The starting design was a nanobody of 118 residues, set against helices of GTP cyclohydrolase 1 feedback regulatory protein. All complexes here were modeled, so structures and binding outcomes alike are predictions rather than measurements. Residues are numbered sequentially along each chain, without an antibody numbering scheme.

Target sequence: MPYILISTQIRLETGPTMVGDEYSDPSIMNYLGARKITVLGNNFSEYHVDEPPRLVLDKLDKIGYRVVSMTGVGQTLVWCLHKESSNTL

Starting nanobody: QVQLQESGGGLVQAGGSLRLSCAGSGRLSDLDNVAWFRQAPGKEREFVSSIFSRDGGTVYRDSVKGRFTIARDNAANAVYLQMNSLKPEDTAVYYCAAFELRGIEDYWGQGTQVTVSS

A model of the two together, with the target as the first chain:
């Protein structure tokens, strides 16, 4: 079952919001308006949107994702979202 | 409110080319991006390519990179997908979609069939 993590170090009023990595579904990334960036020195890529996490959460809710957990790690807020598969009762 | 209409689909032999067009009834340049998706029978709809209004940046799925080119014509209020070196696995219904930056609305066309024969 698909999970999505989103995170920000920014207040709910602003971005950027991290929404994916190199293995993320490109269809969802484009739906969110996310652009791939390469983090210098880390040799990996991330998807970011220049939007507040509230807008990202609203878009994901529209396509069936639900927040299942939220936590803080250091200065980062992280939401874990889950979309039920077609066999949901 | 934006209405989208695709055109340019059809039957083509492998190695051939097609150009898809997406015409909008509203201002496509006011949206965050315009994208092409495709869906083969029995498969999930998948992202193909997009073009962003803010900077004209383009994104391609890896399997079409170098073969497909997305472009925008603001005067015609249209987006095009030039598809070269077509393969049978490119056979699908192709959909034009447009996405809001500061809203949650998305807009979809009805789709145009692309069939690539071997």
């Amino acid at each position: 079952m698909p999970y999505i993590l989103i995170s920000t170090q920014i207040r709910l009023e602003t971005g950027p919001t991290m929404v994916g990595d190199e293995y993320s579904d490109p269809s969802i990334m484009n739906y969110l308006g996310a652009r791939k960036i390469t983090v210098l020195g880390n040799n990996f890529s991330e998807y970011h949107v220049d939007e507040p996490p509230r807008l990202v959460l609203d878009k994901l809710d529209k396509i069936g994702y639900r927040v299942v957990s939220m936590t803080g790690v250091g200065q980062t807020l992280v939401w874990c979202l889950h979309k039920e598969s077609s066999n949901t009762l | 409110q934006v209405q989208l209409q695709e055109s340019g689909g059809g039957l083509v032999q492998a190695g051939g080319s097609l150009r898809l067009s997406c015409a909008g009834s509203g201002r496509l340049s006011d949206l965050d991006n315009v994208a092409w998706f495709r869906q083969a029978p029995g498969k999930e709809r998948e992202f193909v390519s997009s073009i962003f209004s803010r900077d004209g940046g383009t994104v391609y799925r890896d399997s079409v990179k170098g073969r497909f080119t997305i472009a925008r014509d603001n005067a015609a209020n249209a987006v095009y997908l030039q598809m070269n070196s077509l393969k049978p696995e490119d056979t699908a219904v192709y959909y034009c979609a447009a996405f809001e930056l500061r809203g949650i609305e998305d807009y979809w066309g009805q789709g145009t069939q692309v069939t690539v024969s071997s």

The binder's framework residues F37 and F47 rested on the target's S27, with F47 also covering P26 and N30. The binder's N33 (CDR1) and S50 (CDR2) hydrogen-bonded to that same N30, while CDR2's F52 and D55 met the target's R35. From CDR3, F99 lay against the target's Y31 and I104 against D58 and K59. The loop also formed salt bridges, from R102 to the target's E51 and from E105 and D106 to its K62. This design served as the initial running best.

The first mutant combined D32E in CDR1, F52W in CDR2 and F99D in CDR3, and the predicted call was much worse. The binder's D32 had only grazed the target's G33, whereas F52 had packed against G33 and R35, and F99 against Y31. The mutant could not be placed on the target with confidence. Trading an aromatic ring for a charge at 99, or adding bulk at 52, could have been costly, but the swaps could not be judged separately.

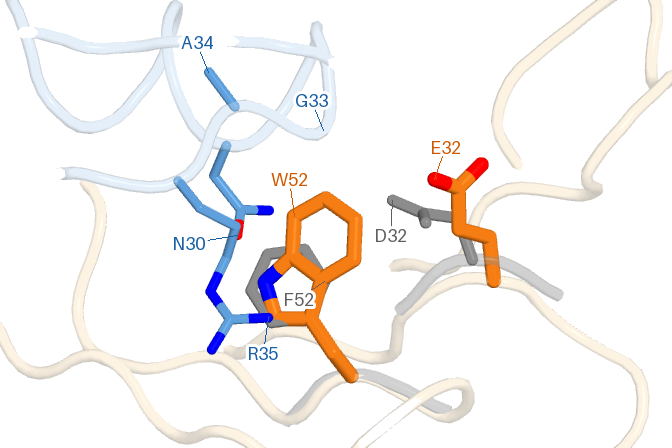
F52W and D32E laid onto the earlier pose near the target's N30, G33, A34 and R35, with old side chains gray, new ones orange and target residues blue. The close-ups each come from a single predicted structure, whose polar contacts are dashed; the description keeps to bonds found in a majority of the models.

E100T, in CDR3, yielded a binder predicted to grip the target far less firmly than the running best. The glutamate had merely brushed the target's K59, and with threonine no reliable pose emerged. So light a contact did not explain so large a loss.

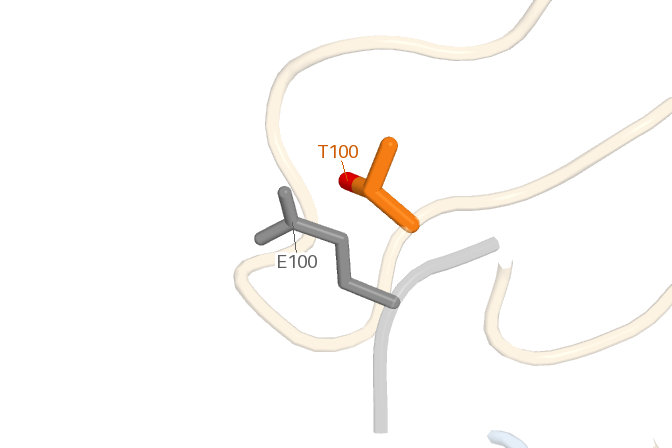
E100T, with no target residue close enough to be drawn.

Modeling suggested that, upon L101Y in CDR3, the binder roughly retained its affinity. Leucine had sat at the fringe of the target's E51, L55 and K59; tyrosine hydrogen-bonded to its D50. Meanwhile the binder's R102 exchanged its salt bridge with E51 for a backbone hydrogen bond. Gain and loss may have canceled, and the swap was not kept.

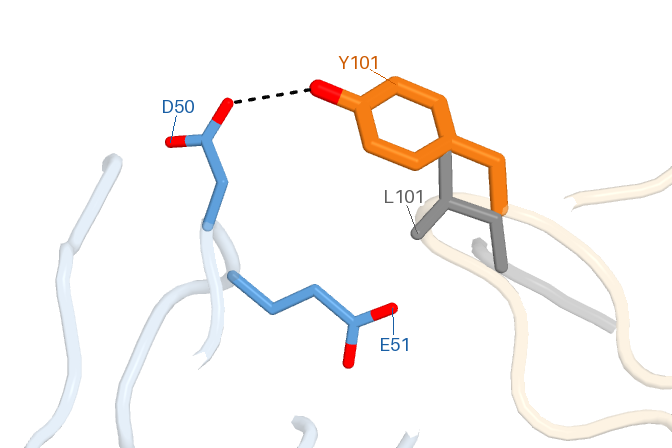
L101Y beside the target's D50 and E51.

For the mutant combining S50G and F52L in CDR2 with E100T in CDR3, predicted affinity rose. Glycine gave up serine's hydrogen bond to the target's N30, leucine packed on G33 and R35 as phenylalanine had, and T100 made a backbone hydrogen bond to K59. Elsewhere, the binder's N33 gained packing and a backbone hydrogen bond at N30, and its V59 settled against the target's P26. The binder lost F37's packing and F47's backbone bond at S27, along with D55's salt bridge to R35.

Smaller CDR2 side chains may have let the nanobody reseat itself. E100T had fared badly alone, so its effect apparently depended on its companions, and no single swap could take the credit. All three were carried forward as the running best.

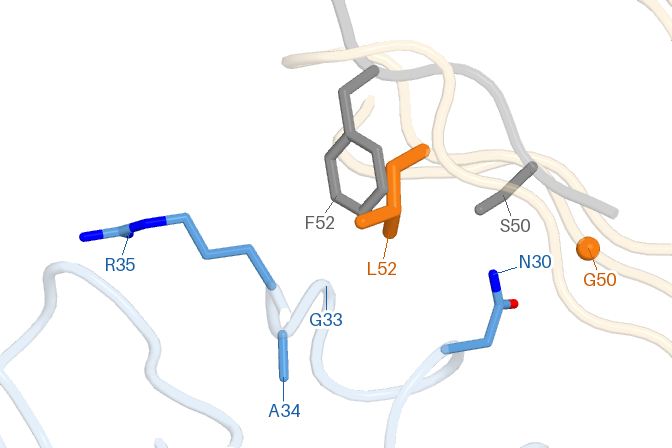
F52L and S50G near the target's N30, G33, A34 and R35.

With E105L in CDR3, the computed binding outlook was strongly negative. In the running best, E105 made a backbone hydrogen bond to the target's K59; the mutant had no dependable pose. Leucine has the same backbone, so that bond hardly explained the result. Removing a negative charge near the target's K59 and K62 was a plausible cause.

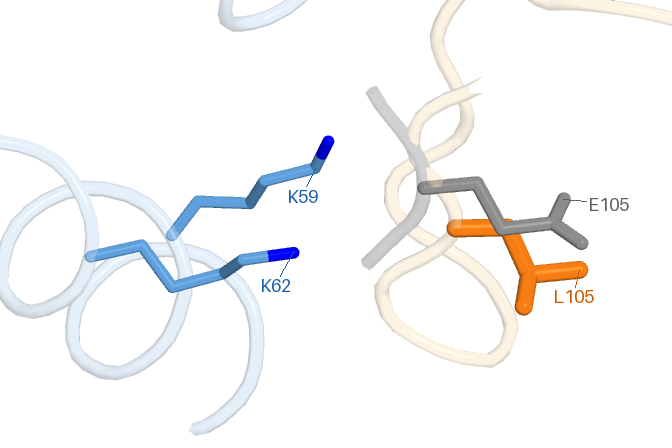
E105L near the target's K59 and K62.

When D106R was introduced into CDR3 of the running best, predicted binding was greatly weakened. The aspartate had hydrogen-bonded to the target's Y31, packed against Y31 and K62, and formed salt bridges with K59 and K62. Arginine left the complex unresolved, probably because it brought a long, positive side chain to a site where lysines had held a short, negative one.

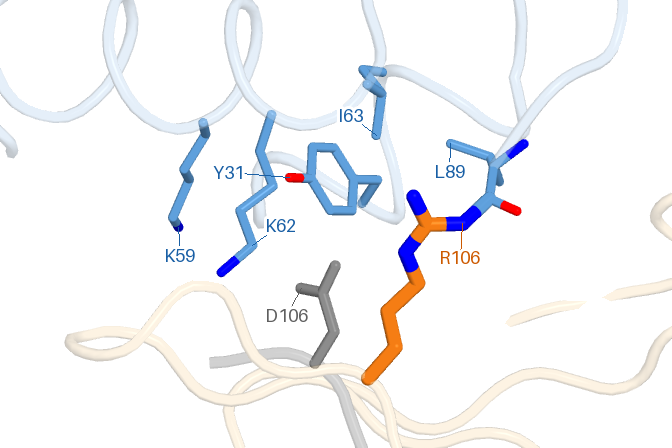
D106R among the target's Y31, K59, K62, I63 and L89.

For F99Y in CDR3, the predicted call was much worse. Phenylalanine had packed on the target's Y31, and tyrosine gave no trustworthy pose. The two differ only by a hydroxyl, which suggested that the site lacked either room or a partner for a polar group at the ring's tip.

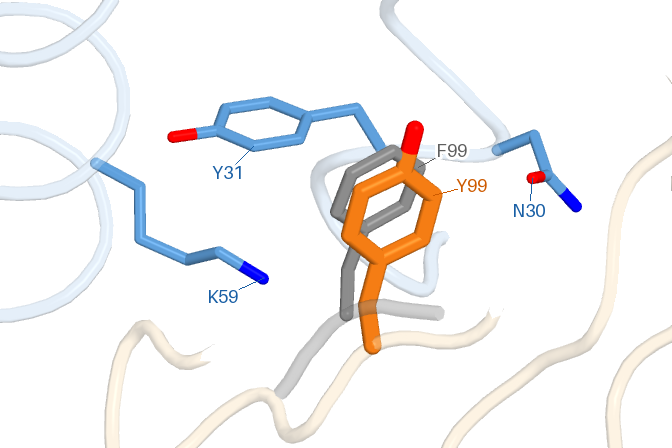
F99Y near the target's N30, Y31 and K59.

R54E, in CDR2, yielded a binder expected to grip less firmly than the running best. The arginine had formed a salt bridge with the target's D50 while lying near the like-charged R35. Glutamate might have suited R35, but it would also have faced D50 with a negative charge, and no convincing pose was found. The pairing with D50 seemed to matter more than the repulsion.

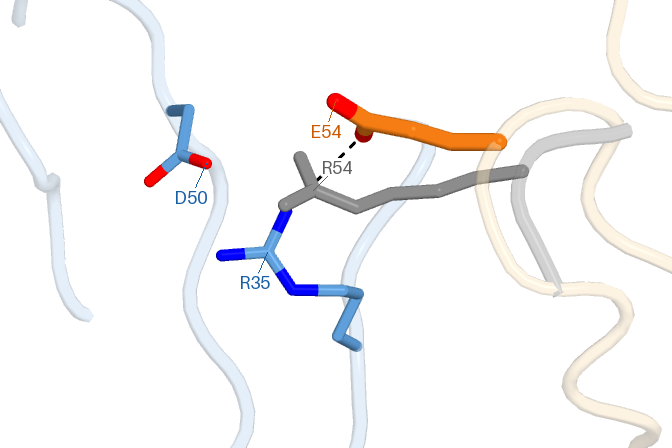
R54E near the target's R35 and D50.

Modeling suggested that, upon V34A in CDR1 with G50R and I51N in CDR2, the binder lost much of its affinity. All three original residues had been only in glancing contact with the target's N30, and the mutant could not be positioned reliably. Arginine might have crowded the interface, while replacing valine and isoleucine might have loosened the nanobody's own packing.

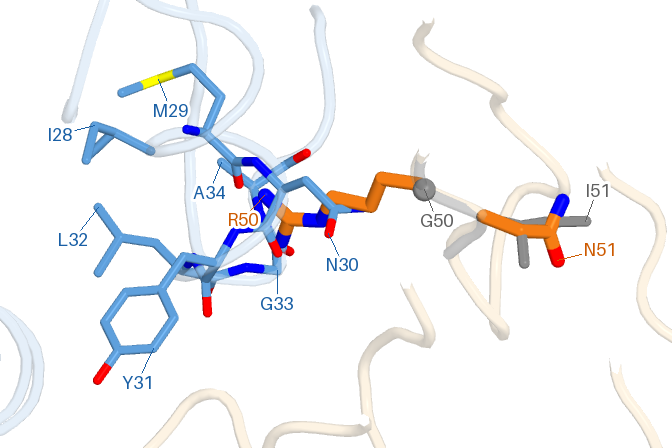
G50R and I51N laid onto the earlier pose, along the target's stretch from I28 to A34.

For the G50N mutant in CDR2, predicted affinity fell steeply. Glycine had just skimmed the target's N30. Asparagine could in principle hydrogen-bond there, yet no credible pose resulted. A residue with almost no contact can still matter by leaving space, and glycine probably did so here.

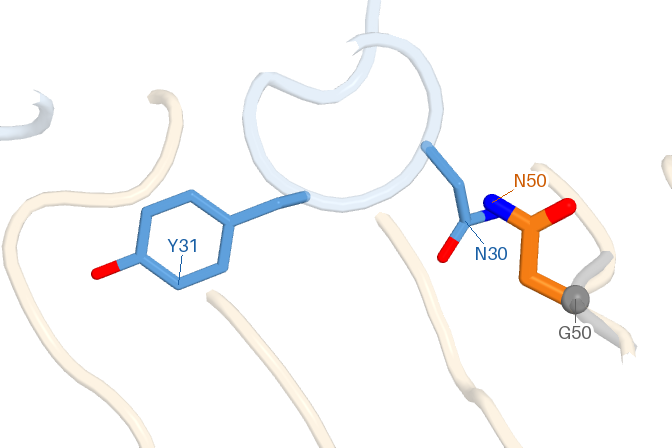
G50N laid onto the earlier pose beside the target's N30 and Y31.

With I104E in CDR3, the computed binding outlook was about neutral. Glutamate kept the backbone hydrogen bond to the target's K62 but dropped isoleucine's packing on D58 and K59. Nearby, the binder's L101 gained packing on the target's L32, R102 packed on E51, and G103 made a backbone hydrogen bond to K59. In exchange, the binder's E105 lost its backbone bond to K59 and D106 its packing on K62. The loop appeared to readjust without net benefit, and the running best stood.

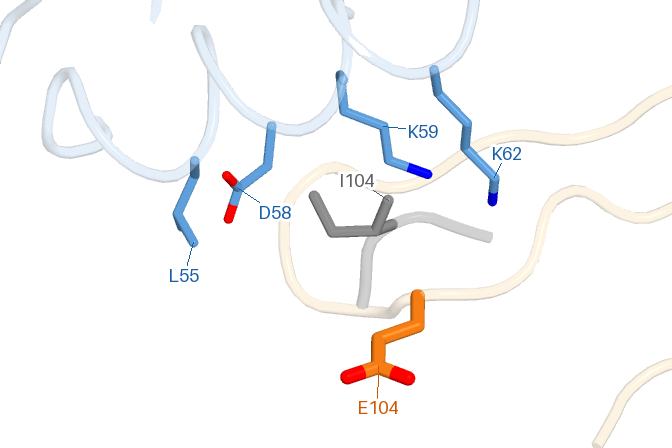
I104E near the target's L55, D58, K59 and K62.

When N33R in CDR1, V59I in CDR2 and L101V in CDR3 were introduced together, predicted binding was sharply weakened. The binder's N33 had packed on the target's N30 and bonded to its backbone, and V59 had rested on P26 and N30. The binder's L101 had nestled among the target's V49, E51, L55, V56 and K59. The mutant's placement was uncertain. Larger residues might have jammed against N30, or valine might have fallen short of the largely hydrophobic patch.

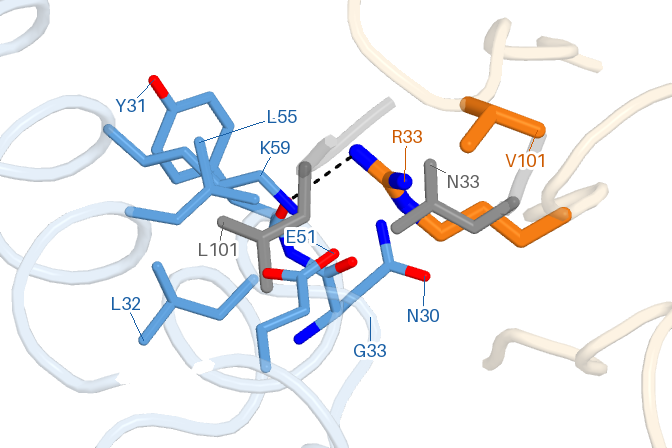
N33R and L101V with the target's N30, Y31, L32, G33, E51, L55 and K59.

For N33Q in CDR1, the predicted call was much worse. Asparagine had fitted against the target's N30 and hydrogen-bonded to its backbone, whereas glutamine produced no secure pose. Because glutamine carries the same amide one carbon farther out, excess length was the likely problem.

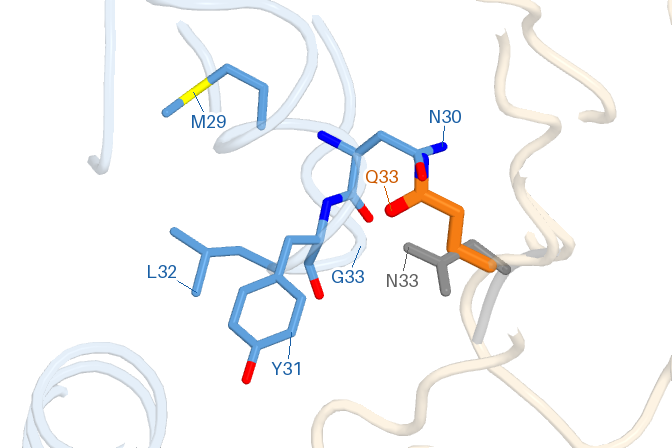
N33Q laid onto the earlier pose, along the target's M29 to G33.

G50R alone, in CDR2, yielded a binder predicted to grip far less firmly than the running best. Glycine's faint contact with the target's N30 gave way to a complex that could not be modeled with confidence. This swap therefore did not need V34A and I51N to do harm, and like G50N it pointed to a shortage of room.

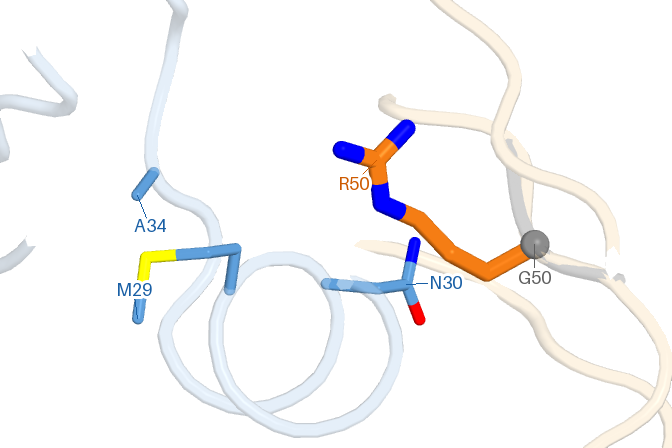
G50R laid onto the earlier pose near the target's M29, N30 and A34.

Modeling suggested that, upon G50N and R54W in CDR2 with F99I in CDR3, the binder suffered a large loss of affinity. The swaps filled the space beside the target's N30, removed the charge paired with its D50, and took away the ring lying on its Y31. No firm pose remained. G50N had been very damaging alone, so little could be concluded about the other two.

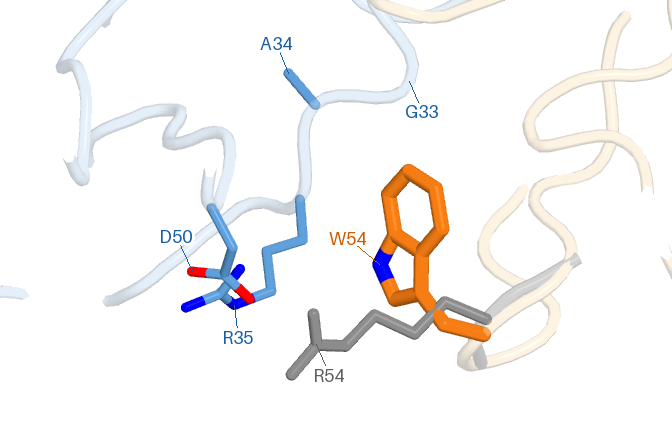
R54W laid onto the earlier pose near the target's G33, A34, R35 and D50.

For the I104S mutant in CDR3, predicted affinity rose. Serine kept the backbone hydrogen bond to the target's K62 and shed the packing on D58 and K59. As with I104E, the binder's L101 gained contact with the target's L32, R102 with E51 and G103 with K59, while E105 lost its backbone bond. This time the binder's D106 was spared the loss of packing on K62. Removing the branched side chain may have let the loop settle, and serine did so without putting a negative charge near the target's D58. I104S joined the running best.

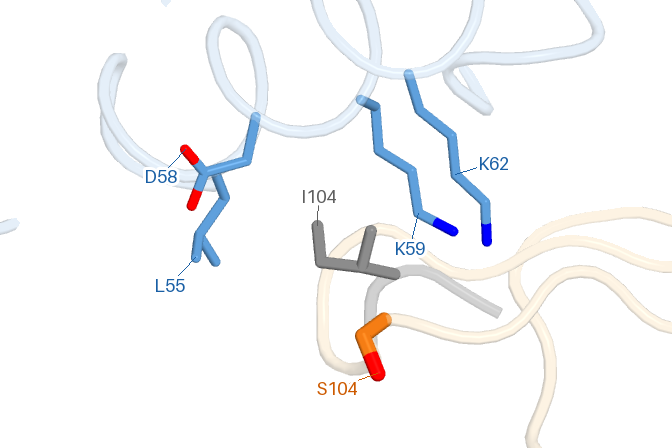
I104S near the target's L55, D58, K59 and K62.

With N33S in CDR1, the computed binding outlook was strongly positive. Serine still packed on the target's N30 and bonded to its backbone, although asparagine's additional hydrogen bond to that residue disappeared. In CDR3, R102 gained packing on the target's L55. Set beside N33Q, this suggested that a shorter side chain allowed a closer fit, though the contacts hardly accounted for the size of the gain. The swap was kept.

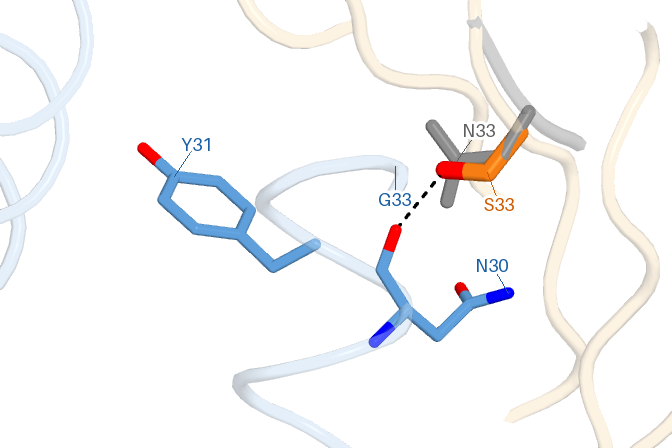
N33S beside the target's N30, Y31 and G33.

The best design overall thus carried N33S, S50G, F52L, E100T and I104S. It was predicted to bind far better than the start, with moderate confidence in its modeled interface.

Final sequence: QVQLQESGGGLVQAGGSLRLSCAGSGRLSDLDSVAWFRQAPGKEREFVSGILSRDGGTVYRDSVKGRFTIARDNAANAVYLQMNSLKPEDTAVYYCAAFTLRGSEDYWGQGTQVTVSS

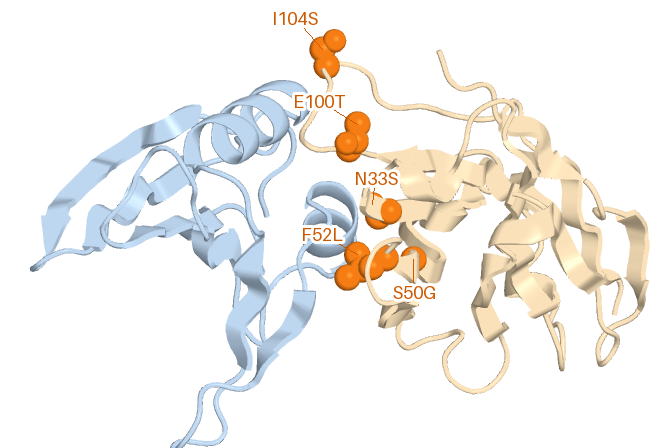
The whole final complex, with the target pale blue, the binder pale orange and side chains that differ from the start as orange spheres.

Around the target's N30, the predictions favored small binder residues: serine at 33 to bond with the backbone, and glycine at 50 to leave room. Beside them, the binder's F47 and V59 covered the target's P26, and L52 lay on G33 and R35, although G50, L52 and T100 earned their places only as a set. The target's Y31 was best served by phenylalanine at 99, and its hydrophobic patch of L32, V49, L55 and V56 accommodated leucine at 101.

The predictions also favored complementary charges, with the binder's R54 facing the target's D50, R102 facing E51, and D106 between K59 and K62. Those lysines further made backbone hydrogen bonds with the binder's T100, G103 and S104, and a small, uncharged residue suited 104 best. The changes to avoid in the binder, by these predictions, were longer side chains at 33 or 50, a hydroxyl on the ring at 99, leucine in place of E105, and charge reversal at 54 or 106.